# Substitutions in a nanobody against a DNA alkylation repair protein

Target, a DNA alkylation repair protein: MNYQDIINKLESLSNPKNIKGMARFGITPKSKILGISIYNLRKIAKEIKKSSSVKTSEDLHAIAKKLWSSNIHEARILASFIEDPTKVTEKQLDQWVKDFDSWDIVDLVSELIAHTPHVIKKINEWANYEEPARNATQSVAGGEFVKRSAFSLIAELAWWDKKMTDKEFIDFFPLIKKAATDERNYVKKSVNWAIRNIGKRNKNLNKKAIKLSREIQKIDSKSARWTAANALRELTSEKIQTRLK

Starting nanobody (both chains numbered sequentially): DVQLVESGGGLVQPGGSLRLSCAYSGSLDMINENDWYRQAPGKERELVAGIKIHPVKGADSTNYADSVKGRFTISRDSAKNTVYLQMNSLKPEDTAVYYCNADLNRYSPDDDYWGQGTQVTVSS

Predicted starting complex, target first:
Amino acid sequence: MNYQDIINKLESLSNPKNIKGMARFGITPKSKILGISIYNLRKIAKEIKKSSSVKTSEDLHAIAKKLWSSNIHEARILASFIEDPTKVTEKQLDQWVKDFDSWDIVDLVSELIAHTPHVIKKINEWANYEEPARNATQSVAGGEFVKRSAFSLIAELAWWDKKMTDKEFIDFFPLIKKAATDERNYVKKSVNWAIRNIGKRNKNLNKKAIKLSREIQKIDSKSARWTAANALRELTSEKIQTRLK
Amino acid sequence: DVQLVESGGGLVQPGGSLRLSCAYSGSLDMINENDWYRQAPGKERELVAGIKIHPVKGADSTNYADSVKGRFTISRDSAKNTVYLQMNSLKPEDTAVYYCNADLNRYSPDDDYWGQGTQVTVSS
């Protein structure tokens, strides 16, 4: 399948009813949205990777960049499913992060980014991201989603990565604590998500994440109080305590 | 909102099999993990099996309680938004109410959804 075949297939799967359903979950990107399920996008990704017109990982990289430039929400998600993490450049990530306009694409592309050699550097850069002062011409829809990306990366690493040490996760705690006072909804929720996923890895990180949450709870901030209370409720729960080993 | 409907419970003889189903009214795309728990009379609720969805690789990651390994299999059908628990070589100690759980934890623990439960009874 070449680029145009993929675009034609995506448009043929457009589902207007599903667009309305996605909006109820806060999925309202500025890009063109087709309403295609993640299940169908994964099937298409497998077809692309098995295509006779795709001979190398460099072909997948080229297709992924074209799909991203289409300004179609599901094409951008699909780009992240087919992309080779070893081919992803920092410049590419700096360009893509500016296009994040919905929480779902942030979280889905974060799984790709988590497998690139740039992940730690981008966590640090994006966790400290400051929205440029009132600039009507900028194309970045939300410094909120740029900053969310940092904590979504931490959450994804905490959930899936098998090689990182407890110390490497504890090293994120200063970033998490600093961001806990951010009142923007999708930053707040991603900061909370990162704490909870770290605290679900094992008993040692559970104890450390509970301690961090208690420190955050003392900060005079509505988002910090909510984040801490929410994280403590889950991390101390019977459900979580009985599954940790 | 999100609803979970369990089915497939019942009475079975020792050594028998049952297949539990959990139909999810929303898209499985929103779920971090689907789990099966059980609670026998007078006992605490315990994890039986869980299935995580790997968003990039597309492959599932499964886990099981030691007491059910090799006898129970968790699986999913994303096209039907359904999670299954295949239970083989059933024993009297497997008698419990079985609960389906869907974890949407990117938003909060309060987005964690439970089914009503389905009774499994293993007796001669």

All structures and binding effects here are computed, and none has been tested by experiment.

## Round 1: E33Q + D35E + D110E

Q: Binder E33 and D35, in CDR1, form salt bridges with target R243, while D110 in CDR3 pairs with target R233. What happens if the first loses its charge and the other two grow longer?

A: The combination is expected to hurt, so the starting design remains the parent. The variant has no reliable modelled placement on the target. These salt bridges may depend on both charge and reach, but no single substitution can be blamed.

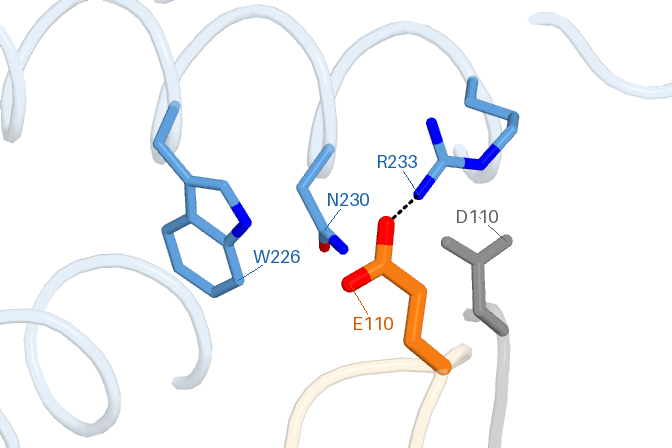
D110E beside target W226, N230 and R233, with the old side chain gray, the new one orange and target residues blue. Throughout, dashed lines are the polar contacts of just the one model drawn; the text goes by what most predictions agree on, which may be fewer bonds.

## Round 2: E33Y + G58N + S108R

Q: Binder E33 pairs with target R243, G58 in CDR2 grazes target R42, and S108 in CDR3 has no lasting contact. How do larger side chains fare at all three?

A: Predicted binding is reduced, and the parent stays. How the variant sits is uncertain. Tyrosine cannot keep the salt bridge to R243, which is one possible cause, though the other substitutions may contribute.

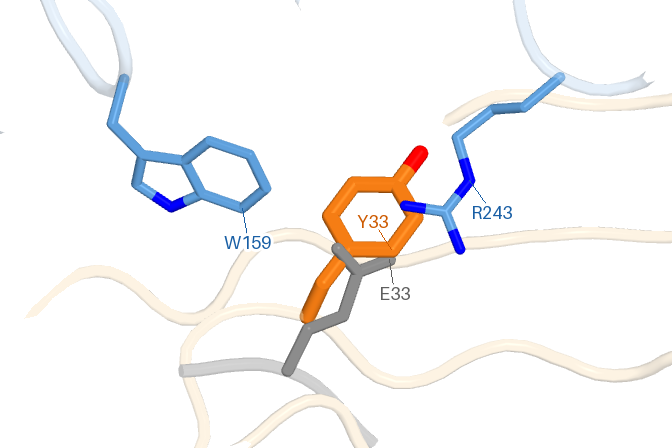
E33Y with target W159 and R243.

## Round 3: N105Y

Q: Binder N105, in CDR3, rests against target R196 and makes a backbone hydrogen bond with it. What does an aromatic ring do here?

A: It is predicted to weaken binding and is not kept. No trustworthy arrangement of the complex emerges. The ring may be hard to accommodate in this parent, but there are no dependable contacts to confirm that.

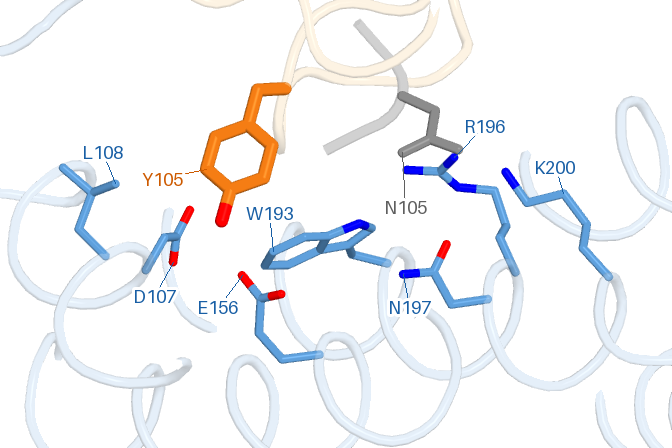
N105Y laid onto the parent's pose, near target residues including W193, R196 and N197.

## Round 4: N32R + D103V + S108A

Q: Binder N32, in CDR1, only brushes target W159 and W193. In CDR3, D103 lies near the like charge of target E234, and S108 makes no steady contact. What follows from adding a positive charge, removing a negative one and trimming the serine?

A: Together they are predicted to be advantageous, and this variant becomes the parent. R32 forms salt bridges with target E111 and E156 and lies against W159. V103 just reaches target K239, while A108 still has no partner. Elsewhere, binder Y37 gains a hydrogen bond to target R243, and binder N105 trades its packing against R196 for contacts with W159 and W193.

Arginine plausibly suits the two acids, and valine probably relieves repulsion, but the credit belongs to the set.

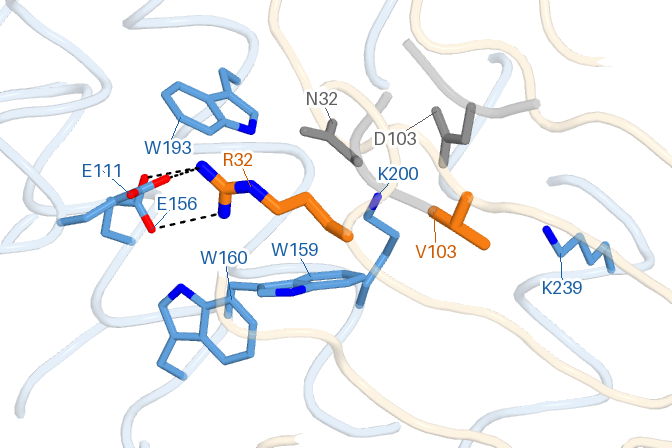
N32R and D103V with target residues including E111, E156, W159 and K239.

## Round 5: K52Y

Q: Binder K52, in CDR2, lies against target W159 and W160 and hydrogen-bonds to the backbone of W159. How does tyrosine compare beside these tryptophans?

A: Predicted binding is sharply reduced, with no dependable pose, so K52 stays. Lysine can lay a flexible carbon chain along aromatic rings while its charged tip reaches a backbone oxygen. A rigid tyrosine probably cannot do both.

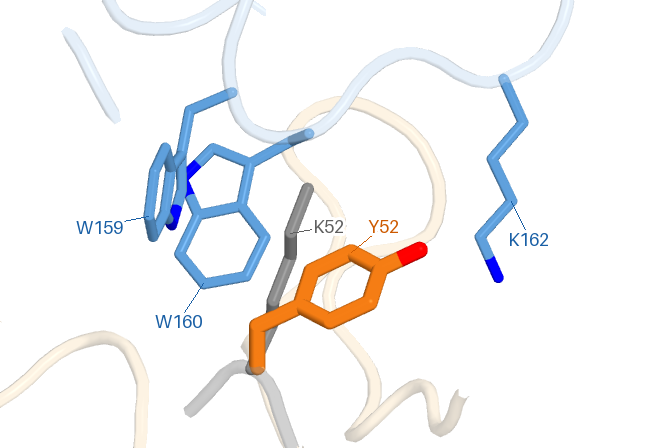
K52Y laid onto the parent's pose, with target W159, W160 and K162.

## Round 6: R32K + V103H + D110S

Q: Binder R32 bridges target E111 and E156 and touches W159. V103 grazes target K239, and D110 has no steady partner in this parent. What is the effect of lysine, histidine and serine in their places?

A: The set is predicted to be very damaging and is dropped. The binder's position becomes uncertain. Lysine keeps the charge but lacks arginine's broad, flat tip, which may be needed to span two acids. The other two substitutions could equally be responsible.

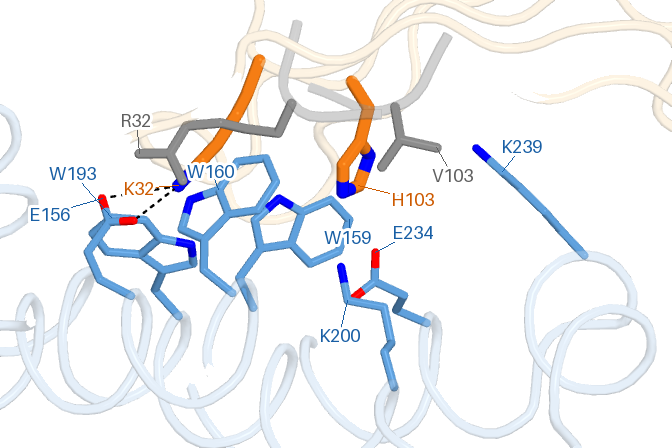
R32K and V103H with target residues including E156, W159, E234 and K239.

## Round 7: L28I

Q: Binder L28, in CDR1, has no consistent contact with the target. Does moving its side-chain branch closer to the backbone matter?

A: The substitution is predicted to strengthen binding greatly, giving a new parent. I28 makes no steady contact either, and the differences appear elsewhere. Binder D60 gains a salt bridge with target K162, and binder Y64 a backbone hydrogen bond with target K245, although binder K69 also nears that like charge. Hydrogen bonds from binder P55 to target R42 and binder N101 to target K239 disappear.

Isoleucine may alter the loop's shape, but these contacts do not explain so large a gain.

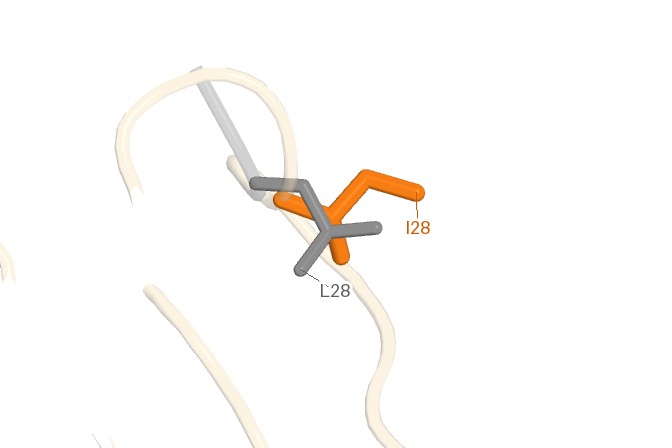
L28I, with no target residue close enough to be drawn.

## Round 8: R32T + D35E + N105D

Q: Binder R32 pairs with target E111 and E156 and lies against W159 and W160. D35 pairs with target R243. N105 touches target W159 and hydrogen-bonds to W193 and N197. What happens when all three change?

A: This is expected to hurt badly, and the parent is retained. The model finds no convincing placement. Threonine cannot form arginine's salt bridges, glutamate changes the reach toward R243, and aspartate lacks asparagine's hydrogen-bond donor. Any of these could matter.

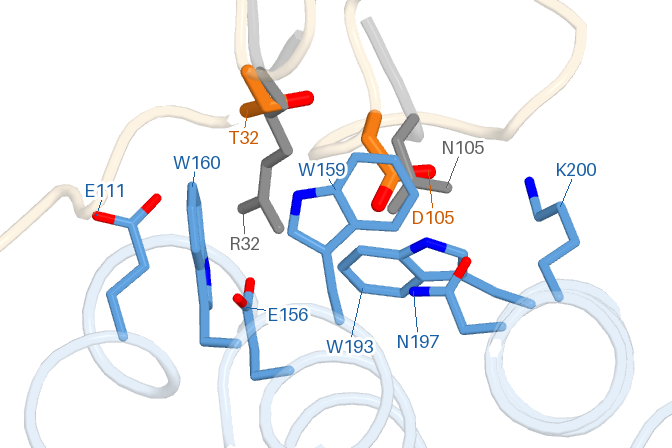
N105D and R32T laid onto the parent's pose, with target residues including E111, E156, W193 and N197.

## Round 9: K52N

Q: Binder K52 still contacts target W159 and W160 and bonds to the W159 backbone. How does a small polar side chain perform?

A: Asparagine is predicted to weaken binding severely and is discarded. As with tyrosine, the pose is unreliable. Both replacements can donate hydrogen bonds, so that ability alone seems insufficient. Lysine's flexible reach and positive charge are the likelier requirements.

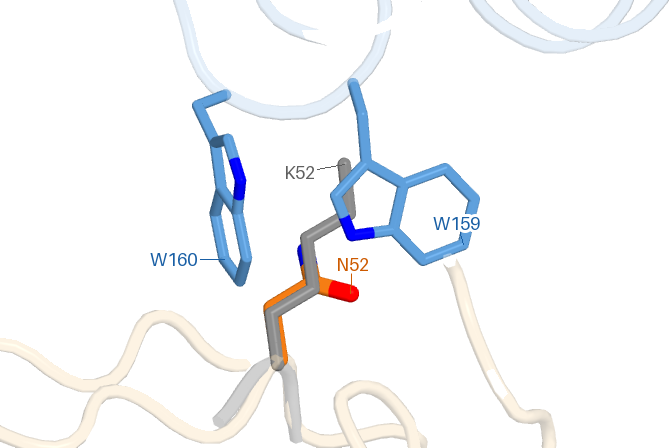
K52N laid onto the parent's pose, with target W159 and W160.

## Round 10: E33A

Q: Binder E33 touches target W159 and forms a salt bridge with R243. What does cutting it back to a methyl group do?

A: Predicted binding is reduced, so E33 stays. A33 still touches W159, but the salt bridge is gone, along with binder Y37's hydrogen bond to R243 and binder N105's backbone bond to target W193. This lone substitution suggests that the acid matters, consistent with rounds 1 and 2, which also remove it.

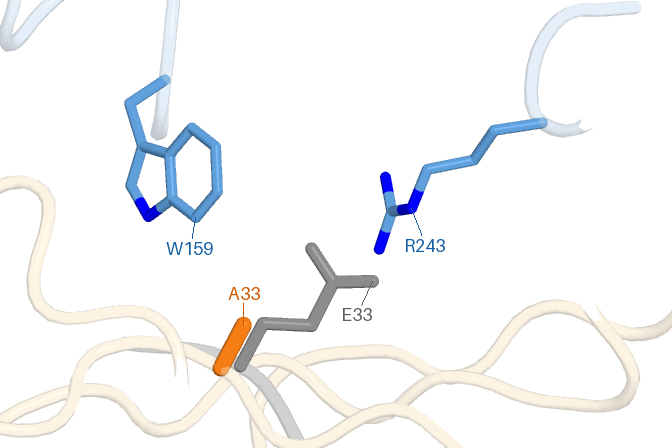
E33A with target W159 and R243.

## Round 11: N105Y

Q: In the current parent, binder N105 touches target W159 and hydrogen-bonds to W193 and N197. How does tyrosine fare in this setting?

A: It is predicted to be tolerated, with essentially no change, and the parent stays. The binder shifts, and Y105 settles against target W103, D107, L108 and W193. Binder S27 and I28 gain contacts around target G21, M22 and F25, while binder R32 loses its salt bridge to target E111, among other losses.

The gains and losses may roughly cancel. Comparison with round 3 shows that a substitution's predicted effect can depend on the surrounding sequence.

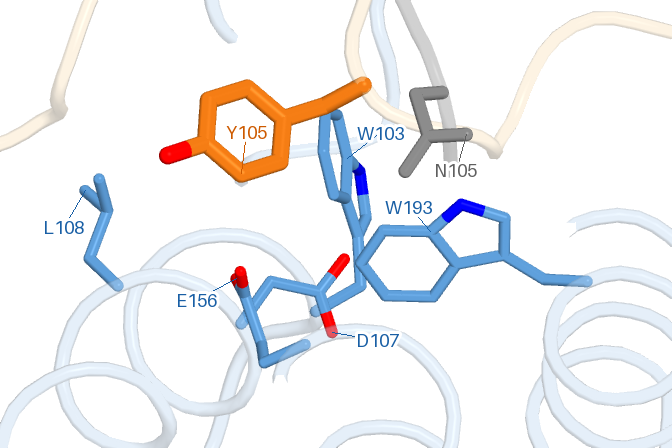
N105Y with the old binder laid onto the new pose, near target residues including W103, L108 and W193.

## Round 12: Y107D

Q: Binder Y107, in CDR3, lies against target W103 and K189 and makes a backbone hydrogen bond with R196. What comes of exchanging the ring for a short acid?

A: The exchange is expected to help and is carried forward. Binder D107 forms a salt bridge with target R148 and nestles against K189 and W193, despite the nearby like charge of the target's own D107. Binder P109 now meets target W226, and the binder's N101 and D110 regain their links to target K239 and R233. A few contacts go, including binder N105's backbone bond to W193.

The basic R148 and K189 probably make this spot more suitable for an acid than for a ring.

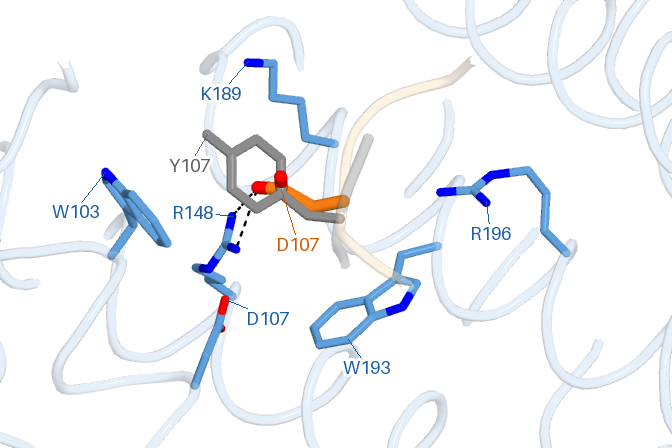
Y107D with target residues including D107, R148, K189 and W193.

## Round 13: P55W

Q: Binder P55, in CDR2, rests against target R42. What does a large aromatic side chain do in its place?

A: Tryptophan is predicted to be damaging and is not kept. The binder shifts, with W55 contacting target I38, Y39, R42, F81 and L108 and making backbone hydrogen bonds with R42 and E111. However, binder R32 and D60 lose touch with target W160, and D60 loses its salt bridge to K162. The new contacts seem not to repay what is lost nearby.

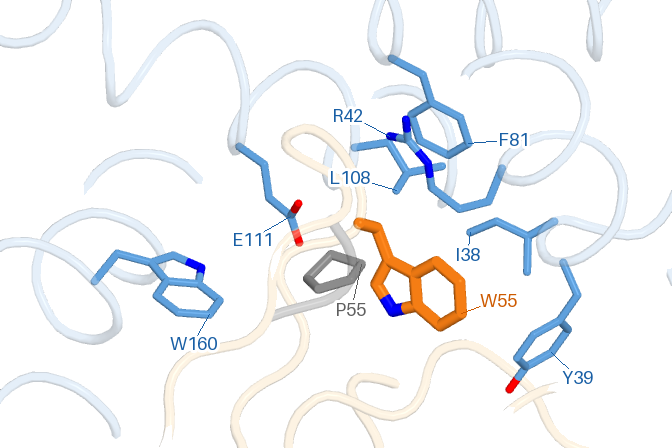
P55W with target residues including Y39, R42, F81 and E111.

## Round 14: P55T

Q: Binder P55 remains against target R42. What about threonine, which is closer in size and offers a hydroxyl?

A: Predicted binding is greatly reduced, and proline stays. T55 touches target R42 and F81 and hydrogen-bonds to E111, while binder D29 gains contacts with target S37 and I38. Yet binder D60 again loses target W160 and K162.

Since both large and small replacements share this loss, proline's rigid backbone may hold CDR2 in a useful shape. The contacts do not show why threonine costs more.

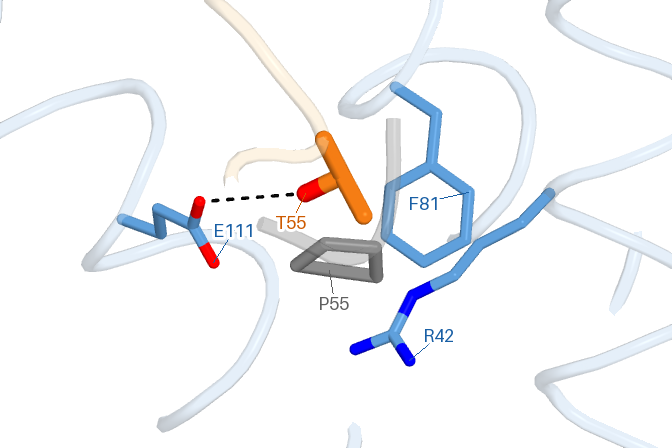
P55T with the old binder laid onto the new pose, near target R42, F81 and E111.

## Round 15: D107E

Q: Binder D107 pairs with target R148, touches K189 and W193, and sits near target D107. What does an extra methylene change?

A: It is predicted to weaken binding, so aspartate is retained. E107 keeps the R148 salt bridge and the contacts with K189 and W193, and adds a backbone hydrogen bond with R196. However, binder N105, P109 and D110 lose links to target W193, W226 and R233, respectively. The longer acid probably seats the rest of CDR3 less well.

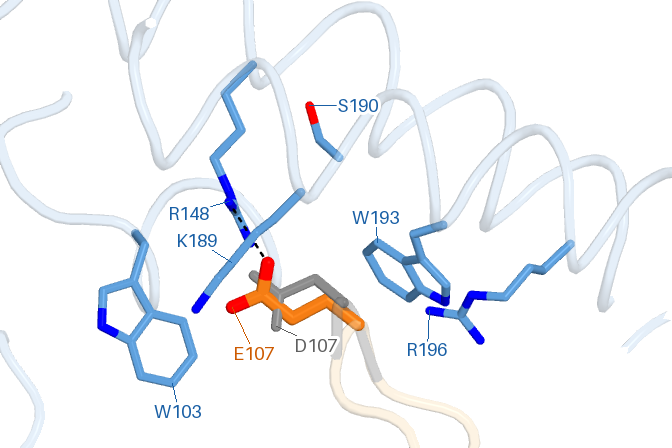
D107E with target residues including R148, K189, W193 and R196.

## The resulting design

The best design is the parent from round 12, carrying L28I + N32R + D103V + Y107D + S108A. Its predicted binding is greatly improved over the start, and its interface is modelled with confidence.

Final sequence: DVQLVESGGGLVQPGGSLRLSCAYSGSIDMIRENDWYRQAPGKERELVAGIKIHPVKGADSTNYADSVKGRFTISRDSAKNTVYLQMNSLKPEDTAVYYCNAVLNRDAPDDDYWGQGTQVTVSS

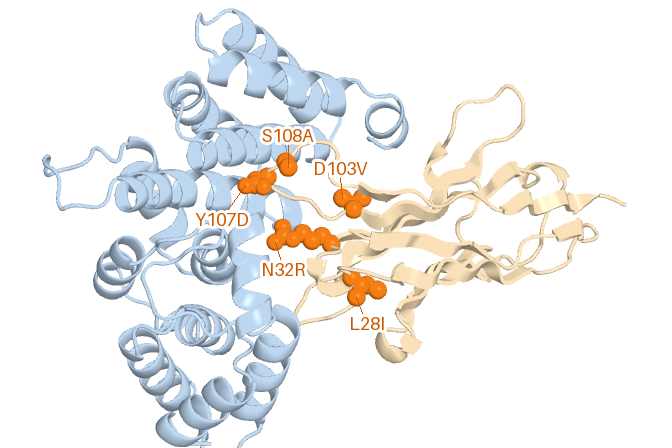
The whole final complex, with the target pale blue, the binder pale orange and side chains that differ from the start as orange spheres.

## What this target wants from a binder

The predictions favor acids facing the target's basic residues: binder E33 and D35 at R243, D107 at R148, D110 at R233, D111 at R196, D112 at K239 and D60 at K162. Single substitutions support an acid at 33 and specifically a short one at 107. The others rest mainly on modelled contacts.

Around target W159 and W160, the models favor long, positive side chains: lysine at binder 52, and arginine at 32, which also reaches target E111 and E156. Arginine's support comes from combined substitutions, as does that for valine at 103. Binder N105 supplies hydrogen bonds to target W193 and N197, although tyrosine is tolerated in one parent. Proline at 55 and isoleucine at 28 are preferred, possibly for loop shape.

The predictions argue against replacing binder K52 or P55, neutralizing E33 or lengthening D107. Extra contacts at one position are a poor bargain when they cost the neighboring residues theirs.